The target is a Cro/Cl family transcriptional regulator from Bacillota, possibly just one domain of the full protein. The binder was an antibody Fv, with residues numbered sequentially along each chain.

Target sequence: MLNHKMKIARMEKGYTQQQLAQKIGITRQTISLIEKGAYNPSLKLCMEICYELEKTLDQLFWIDKEGD

Starting design: VH: QVQLVQSGAEVKETGESLNISCKVSGNNFTDYVISWVRQMPGNGLEWMGRIFLIWLRTNYRPSFQGHVTISADKSTSTAYLQWRSLKASDTAMYYCARINLEAVINPPLLNDSLIWGQGTMVTVSS VL: EIVMTQSPLTLPVTPGAPASISCRSSQSVLNDDGDDALDWYLQKPGQSPQLLIYLVSNRYSGVPDRFSGSGSGTDFTLKISRVEAEDVGVYYCMQSTPLPDFGQGTRLEIK

Modelled complex:
Amino acid sequence: MLNHKMKIARMEKGYTQQQLAQKIGITRQTISLIEKGAYNPSLKLCMEICYELEKTLDQLFWIDKEGD
Amino acid sequence: QVQLVQSGAEVKETGESLNISCKVSGNNFTDYVISWVRQMPGNGLEWMGRIFLIWLRTNYRPSFQGHVTISADKSTSTAYLQWRSLKASDTAMYYCARINLEAVINPPLLNDSLIWGQGTMVTVSS
Amino acid sequence: EIVMTQSPLTLPVTPGAPASISCRSSQSVLNDDGDDALDWYLQKPGQSPQLLIYLVSNRYSGVPDRFSGSGSGTDFTLKISRVEAEDVGVYYCMQSTPLPDFGQGTRLEIK
């Protein structure tokens, strides 16, 4: 499942995938896989991403049928 | 054939505040990103910053960080570029541009993915 | 910030002749999707900018096929196969990874 919300939040911060990965301490490849929906991050990793991107779990990782 | 409607030309003095606006046409306000572009007299285009309307977050070109504020109001479907204290070097034409958020995150660009405003001329005398 | 350098800065062209505009970036403009994030804009006299080419070589809607883009890495080119009077204006390249930078512009003139 594509995580467009995480990609949007990263772009709002002006980060490349490499820059975000470096700040969190994971690989760029892991960030890419999360954004493509090919990797389901642990709750702890989700929280670290939310801290860095200044978003909530609901904003990035909650899946509603339709969101505005 | 659509063009964003920007507020009218401004003649100001250094030290004054200014708020210029850009009416965000389109159906769903949160579907868009609004960029502001400066063009000083006789000079080229400079990207200033943008606001993602989904969460109202901004990016700024570092040289504009702290000098201008980009904002938007969903209830009036309007984006703003604001100065607290104008400088003579702020004399320029200012354009807003609307791009579909989907086109930003997932090219390619489709019809009507990018629409420009007509520009707002700001003249700041000392 | 990535410095985008265009050449020539002024390009006089005889009607019907080809034109070529160069754009060089100070560093790679490759984005996270593996595309060179390089676009071309035209600003006709007295008008707002308009997009011509995105991601190096893709023509935007309504752009005539006499406009083409090419390049990779740090070197990019916009070509106009046969210049028409309506093509007069200033051409800008722009990179957007992660934040946009415009080139200084190339003024195309009809001679």

The site centered on a helical stretch of the target that mixes charged K5, K7, R10 and E12 with nonpolar I8, A9 and M11. It extended over the G14–T16 loop to Q17, and took in E54 and K55 from another loop. All structures and outcomes here come from computation, not from laboratory measurement.

## Round 1: light D32N

Light D32, in CDR-L1, formed a salt bridge with target R10, lay against T16 and Q17, and hydrogen-bonded to the Q17 backbone. With asparagine there, computed binding went down. The variant could not be placed reliably on the target. Asparagine keeps the shape of aspartate without its charge, so the attraction to R10 probably mattered.

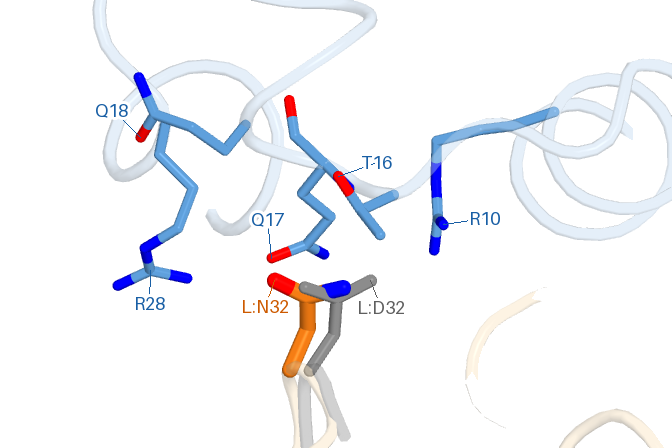
Light D32N near target R10, T16 and Q17, with the old side chain in gray, the new one in orange and target residues in blue. Here and below, any dashes link polar atoms that lie close in one sampled model; the discussion ignores those that don't recur across predictions.

## Round 2: heavy L101W

Heavy L101, in CDR-H3, rested against target I8. Substituting tryptophan was predicted to weaken binding, and left the binding geometry uncertain. Both residues are hydrophobic, but the double ring may have been too bulky for this spot.

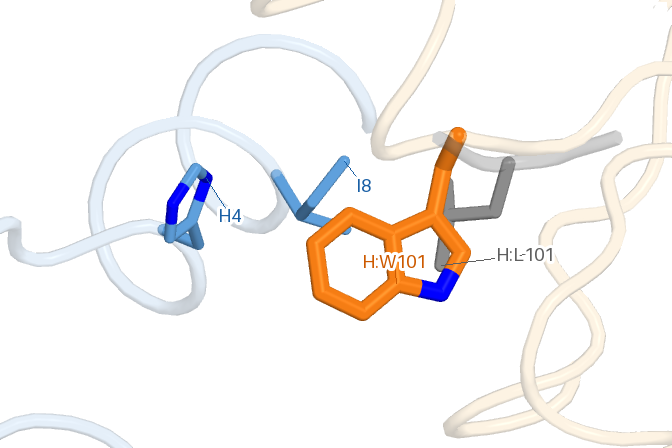
Heavy L101W with target H4 and I8.

## Round 3: heavy R57P

In CDR-H2, heavy R57 touched target E12 and held E54 through a salt bridge and a hydrogen bond to its backbone, while sitting near the like-charged K55. Proline was predicted to be damaging. No dependable arrangement of the complex emerged. Proline can make neither bond to E54, and its ring may also have distorted the loop.

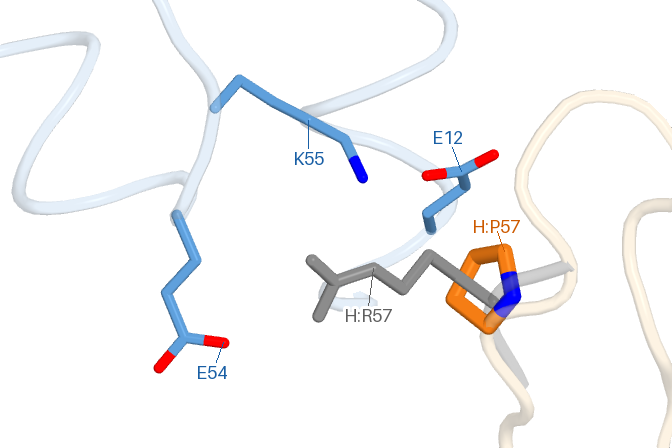
Heavy R57P beside target E12, E54 and K55.

## Round 4: heavy T30V/light D32G

Heavy T30, in CDR-H1, had no consistent contact with the target, whereas light D32 engaged target R10, T16 and Q17. Together, the substitutions were predicted to destabilize the complex.

Heavy V30 made no lasting contact either, and light G32 only grazed target Q17, R28 and S32. Heavy E102 gained a hydrogen bond to target H4, but heavy V104 lost target M11, and heavy R57 and I105 each lost a hydrogen bond. The missing salt bridge to R10 would fit round 1, although the two substitutions were not separated.

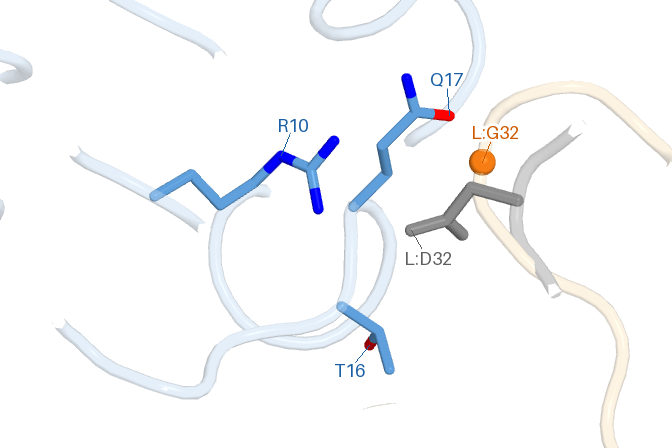
Light D32G with target R10, T16 and Q17.

## Round 5: heavy R50H/L101F

Heavy R50, in CDR-H2, just brushed target M11, and heavy L101 sat on target I8. Computed binding fell with this pair, and the variant's position on the target was unclear. A ring at heavy 101 may again have fitted poorly, but the histidine could also have been responsible.

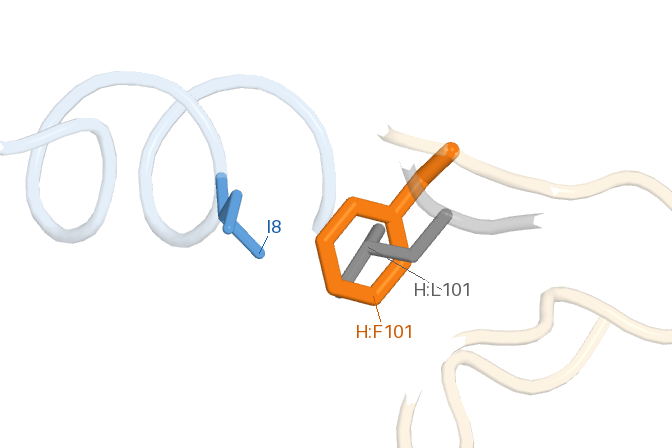
Heavy L101F next to target I8.

## Round 6: heavy N28S

Heavy N28, in CDR-H1, made no regular contact with the target. Serine was predicted to be tolerated, with no real gain, and was not kept. It stayed off the target too, which probably explains the indifference. Elsewhere, heavy R57 lost its hydrogen bond to the target E54 backbone and drew near target K13.

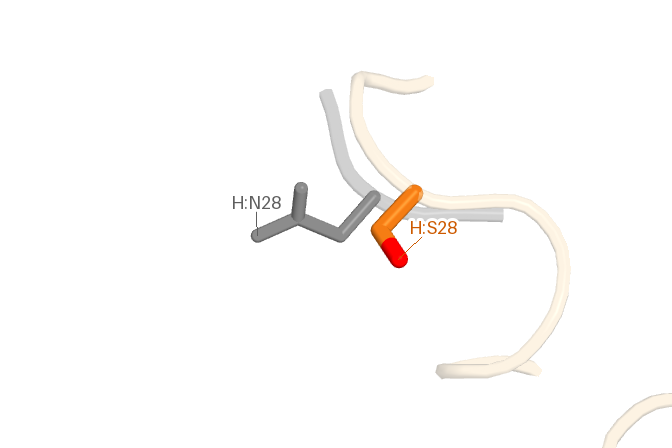
Heavy N28S, with no target residue close enough to draw.

## Round 7: heavy F52N

The ring of heavy F52, in CDR-H2, lay against target M11 and E12. Asparagine was predicted to weaken binding severely, and gave no trustworthy model of the complex. A small polar amide is likely a poor replacement for a broad nonpolar face over methionine and the carbon stem of glutamate.

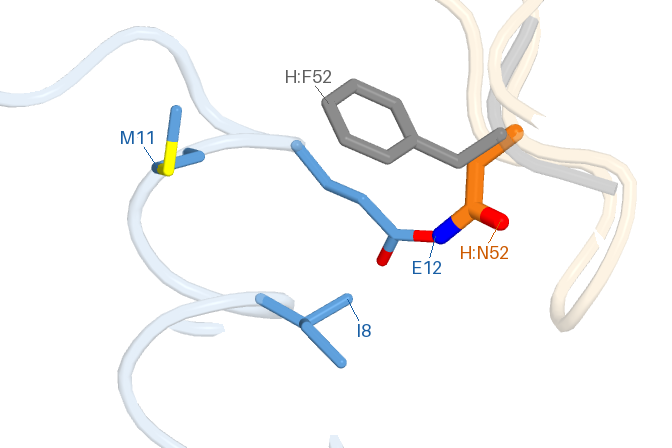
Heavy F52N, laid onto the earlier design's pose, with target I8, M11 and E12.

## Round 8: heavy F52S

Serine was next to replace the heavy F52 ring over target M11 and E12. Computed binding dropped sharply, and the binder's placement was again unresolved. Being smaller still, serine presumably left that surface uncovered.

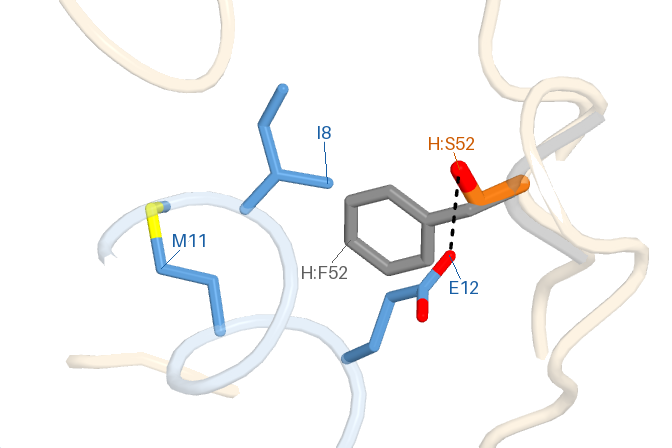
Heavy F52S with target I8, M11 and E12.

## Round 9: heavy F52L

This substitution put leucine, nonpolar but not aromatic, at the same contact with target M11 and E12. It was predicted to be damaging, though less so than asparagine or serine. Here too the geometry was uncertain. The series suggests that hydrophobicity helps, but that the size or flatness of phenylalanine also counts.

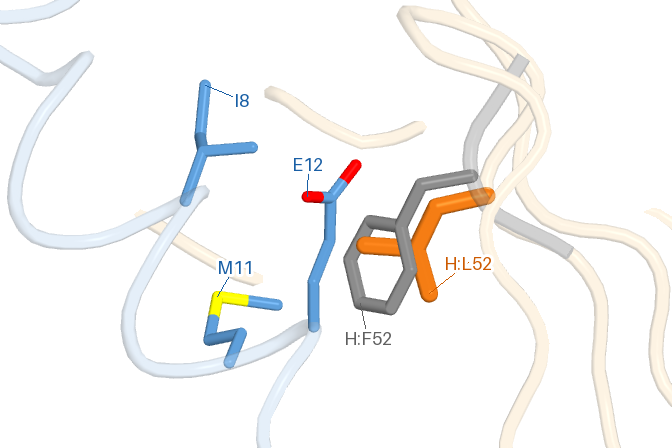
Heavy F52L with target I8, M11 and E12.

## Round 10: heavy L101K

Lysine took the place of the heavy leucine that touched target I8. The substitution was predicted to destabilize the complex, and no convincing docked structure resulted. A positive charge probably suits neither the nonpolar I8 nor a helix that already carries K5 and K7.

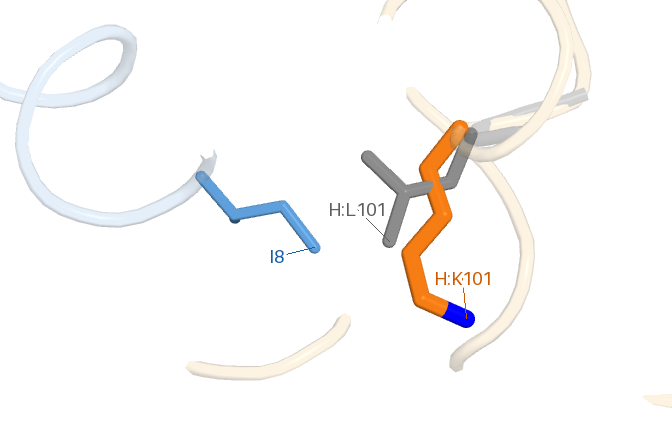
Heavy L101K next to target I8.

## Round 11: heavy V104F/light P98I

Heavy V104, in CDR-H3, contacted target M11, while light P98, in CDR-L3, lay on target G14 and T16. The pair was predicted to strengthen binding, and this variant became the best design so far.

Both new residues kept the same partners. Heavy R57 gained a salt bridge with target E12 and a contact with K13 but lost its hydrogen bond to the E54 backbone, and heavy F52 slipped off target M11. Larger nonpolar side chains may have covered the site more fully, though neither substitution can be credited alone.

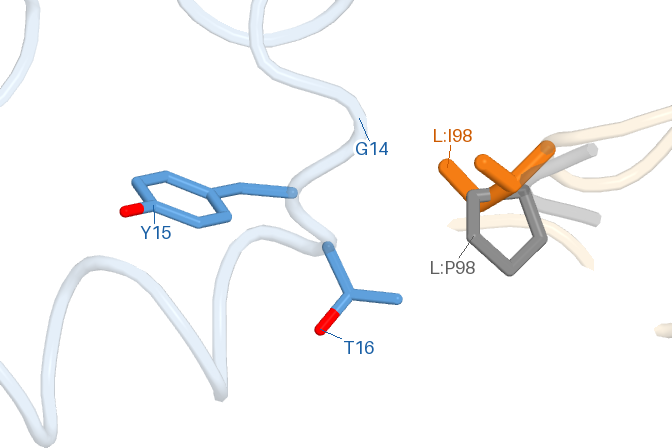
Light P98I against target G14, Y15 and T16.

## Round 12: light I98M

The newly installed light I98 rested on target G14 and T16. Methionine left computed binding essentially unchanged, so isoleucine stayed. Light M98 kept target G14 and traded T16 for Y15, while heavy I105 picked up target M11. This target loop seems to accept more than one nonpolar shape.

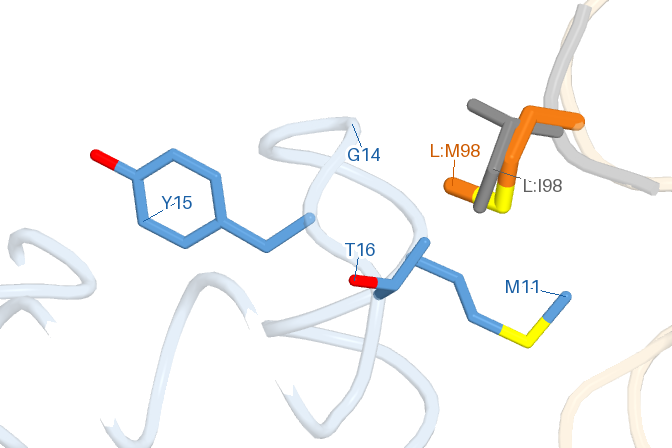
Light I98M with target M11, G14, Y15 and T16.

## Round 13: heavy T58A

Heavy T58, in CDR-H2, had no persistent contact with the target. With alanine, computed binding went up, and the substitution joined those from round 11 in the best design so far.

Heavy A58 only skimmed target E12, but other contacts shifted. Heavy F52 regained target M11, heavy N59 added a hydrogen bond to the M11 backbone, and light I98 reached target Y15. Heavy R57 gave up its salt bridge with target E12 and its contact with K13. The benefit was probably indirect, with the smaller residue letting the loop settle differently.

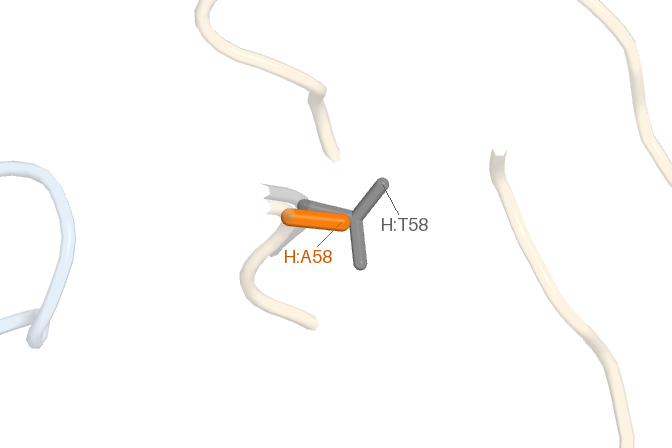
Heavy T58A, with no target residue near enough to be shown.

## Round 14: heavy L101I/light D33H

Heavy L101 touched target I8, and light D33, in CDR-L1, formed a salt bridge with target K7. Changing both was predicted to weaken binding, and the pair was dropped.

Heavy I101 still met target I8, but light H33 offered target K7 only a hydrogen bond. Light D32 also lost its hydrogen bond to the target Q17 backbone and came near the like-charged E35. Losing the salt bridge was a plausible cause, though this round alone could not show it.

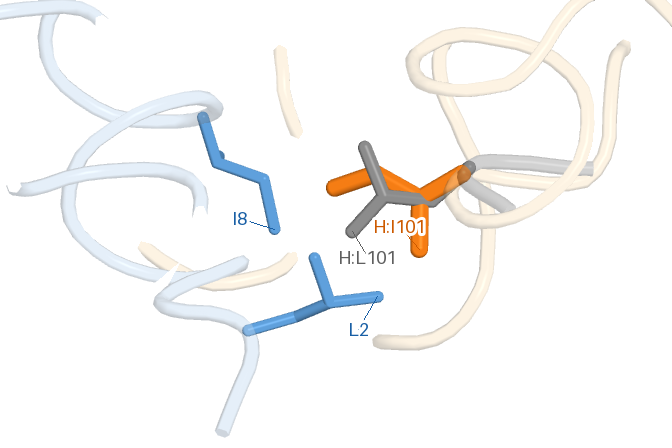
Heavy L101I with target L2 and I8.

## Round 15: heavy L101I

Here the heavy leucine on target I8 became isoleucine with no accompanying substitution. This was predicted to be tolerated, but brought no improvement and was not carried forward. The contact with I8 survived, as might be expected from a nonpolar residue of the same size. That points to light D33H as the likely source of the loss in round 14.

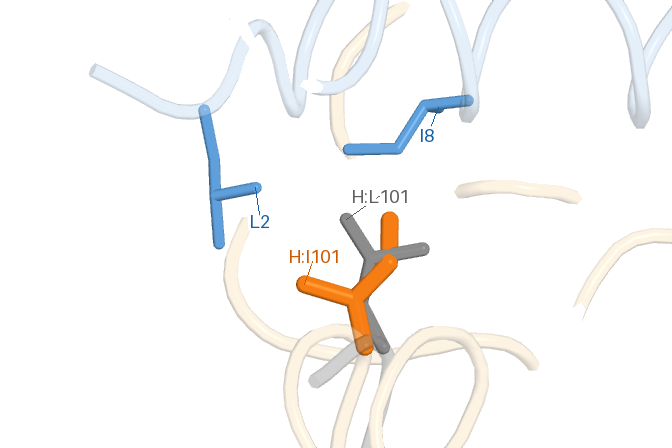
Heavy L101I, made alone, with target L2 and I8.

## What the target wants

The best design overall came from round 13 and carried heavy T58A/V104F and light P98I. Its predicted binding was far stronger than that of the starting design, although the modelled interface was only moderately certain.

Final design: VH: QVQLVQSGAEVKETGESLNISCKVSGNNFTDYVISWVRQMPGNGLEWMGRIFLIWLRANYRPSFQGHVTISADKSTSTAYLQWRSLKASDTAMYYCARINLEAFINPPLLNDSLIWGQGTMVTVSS VL: EIVMTQSPLTLPVTPGAPASISCRSSQSVLNDDGDDALDWYLQKPGQSPQLLIYLVSNRYSGVPDRFSGSGSGTDFTLKISRVEAEDVGVYYCMQSTILPDFGQGTRLEIK

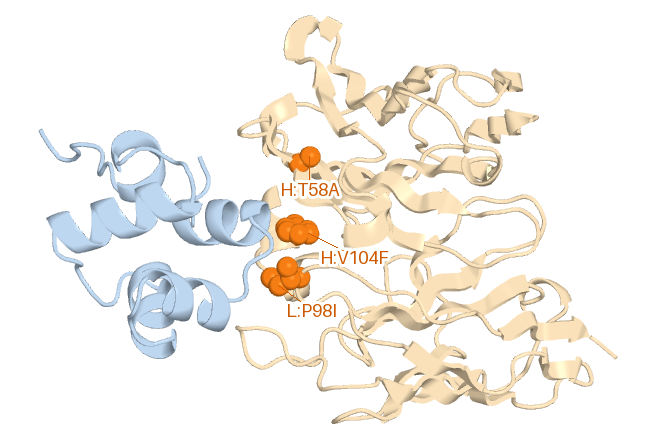
The final complex, with the target in pale blue, the binder in pale orange and the side chains that differ from the start as orange spheres.

The predictions favor nonpolar cover for the target helix: phenylalanine at heavy 52 over target M11 and E12, and leucine or isoleucine at heavy 101 against target I8. Heavy I54, W55 and I105 also lined this stretch but were never varied. Phenylalanine at heavy 104, on target M11, was favored together with isoleucine at light 98, on the target G14–T16 loop, where methionine did about as well.

Around this core, the predictions favor complementary charges: aspartates at light 32 and 33 for target R10 and K7, and arginine at heavy 57 for target E54. Alanine is preferred to threonine at heavy 58, beside the heavy N59 hydrogen bonds to the target backbone. The predictions argue against neutralizing the two aspartates, shrinking heavy F52 or making it polar, placing proline at heavy 57, and putting a bulky ring or a positive charge at heavy 101.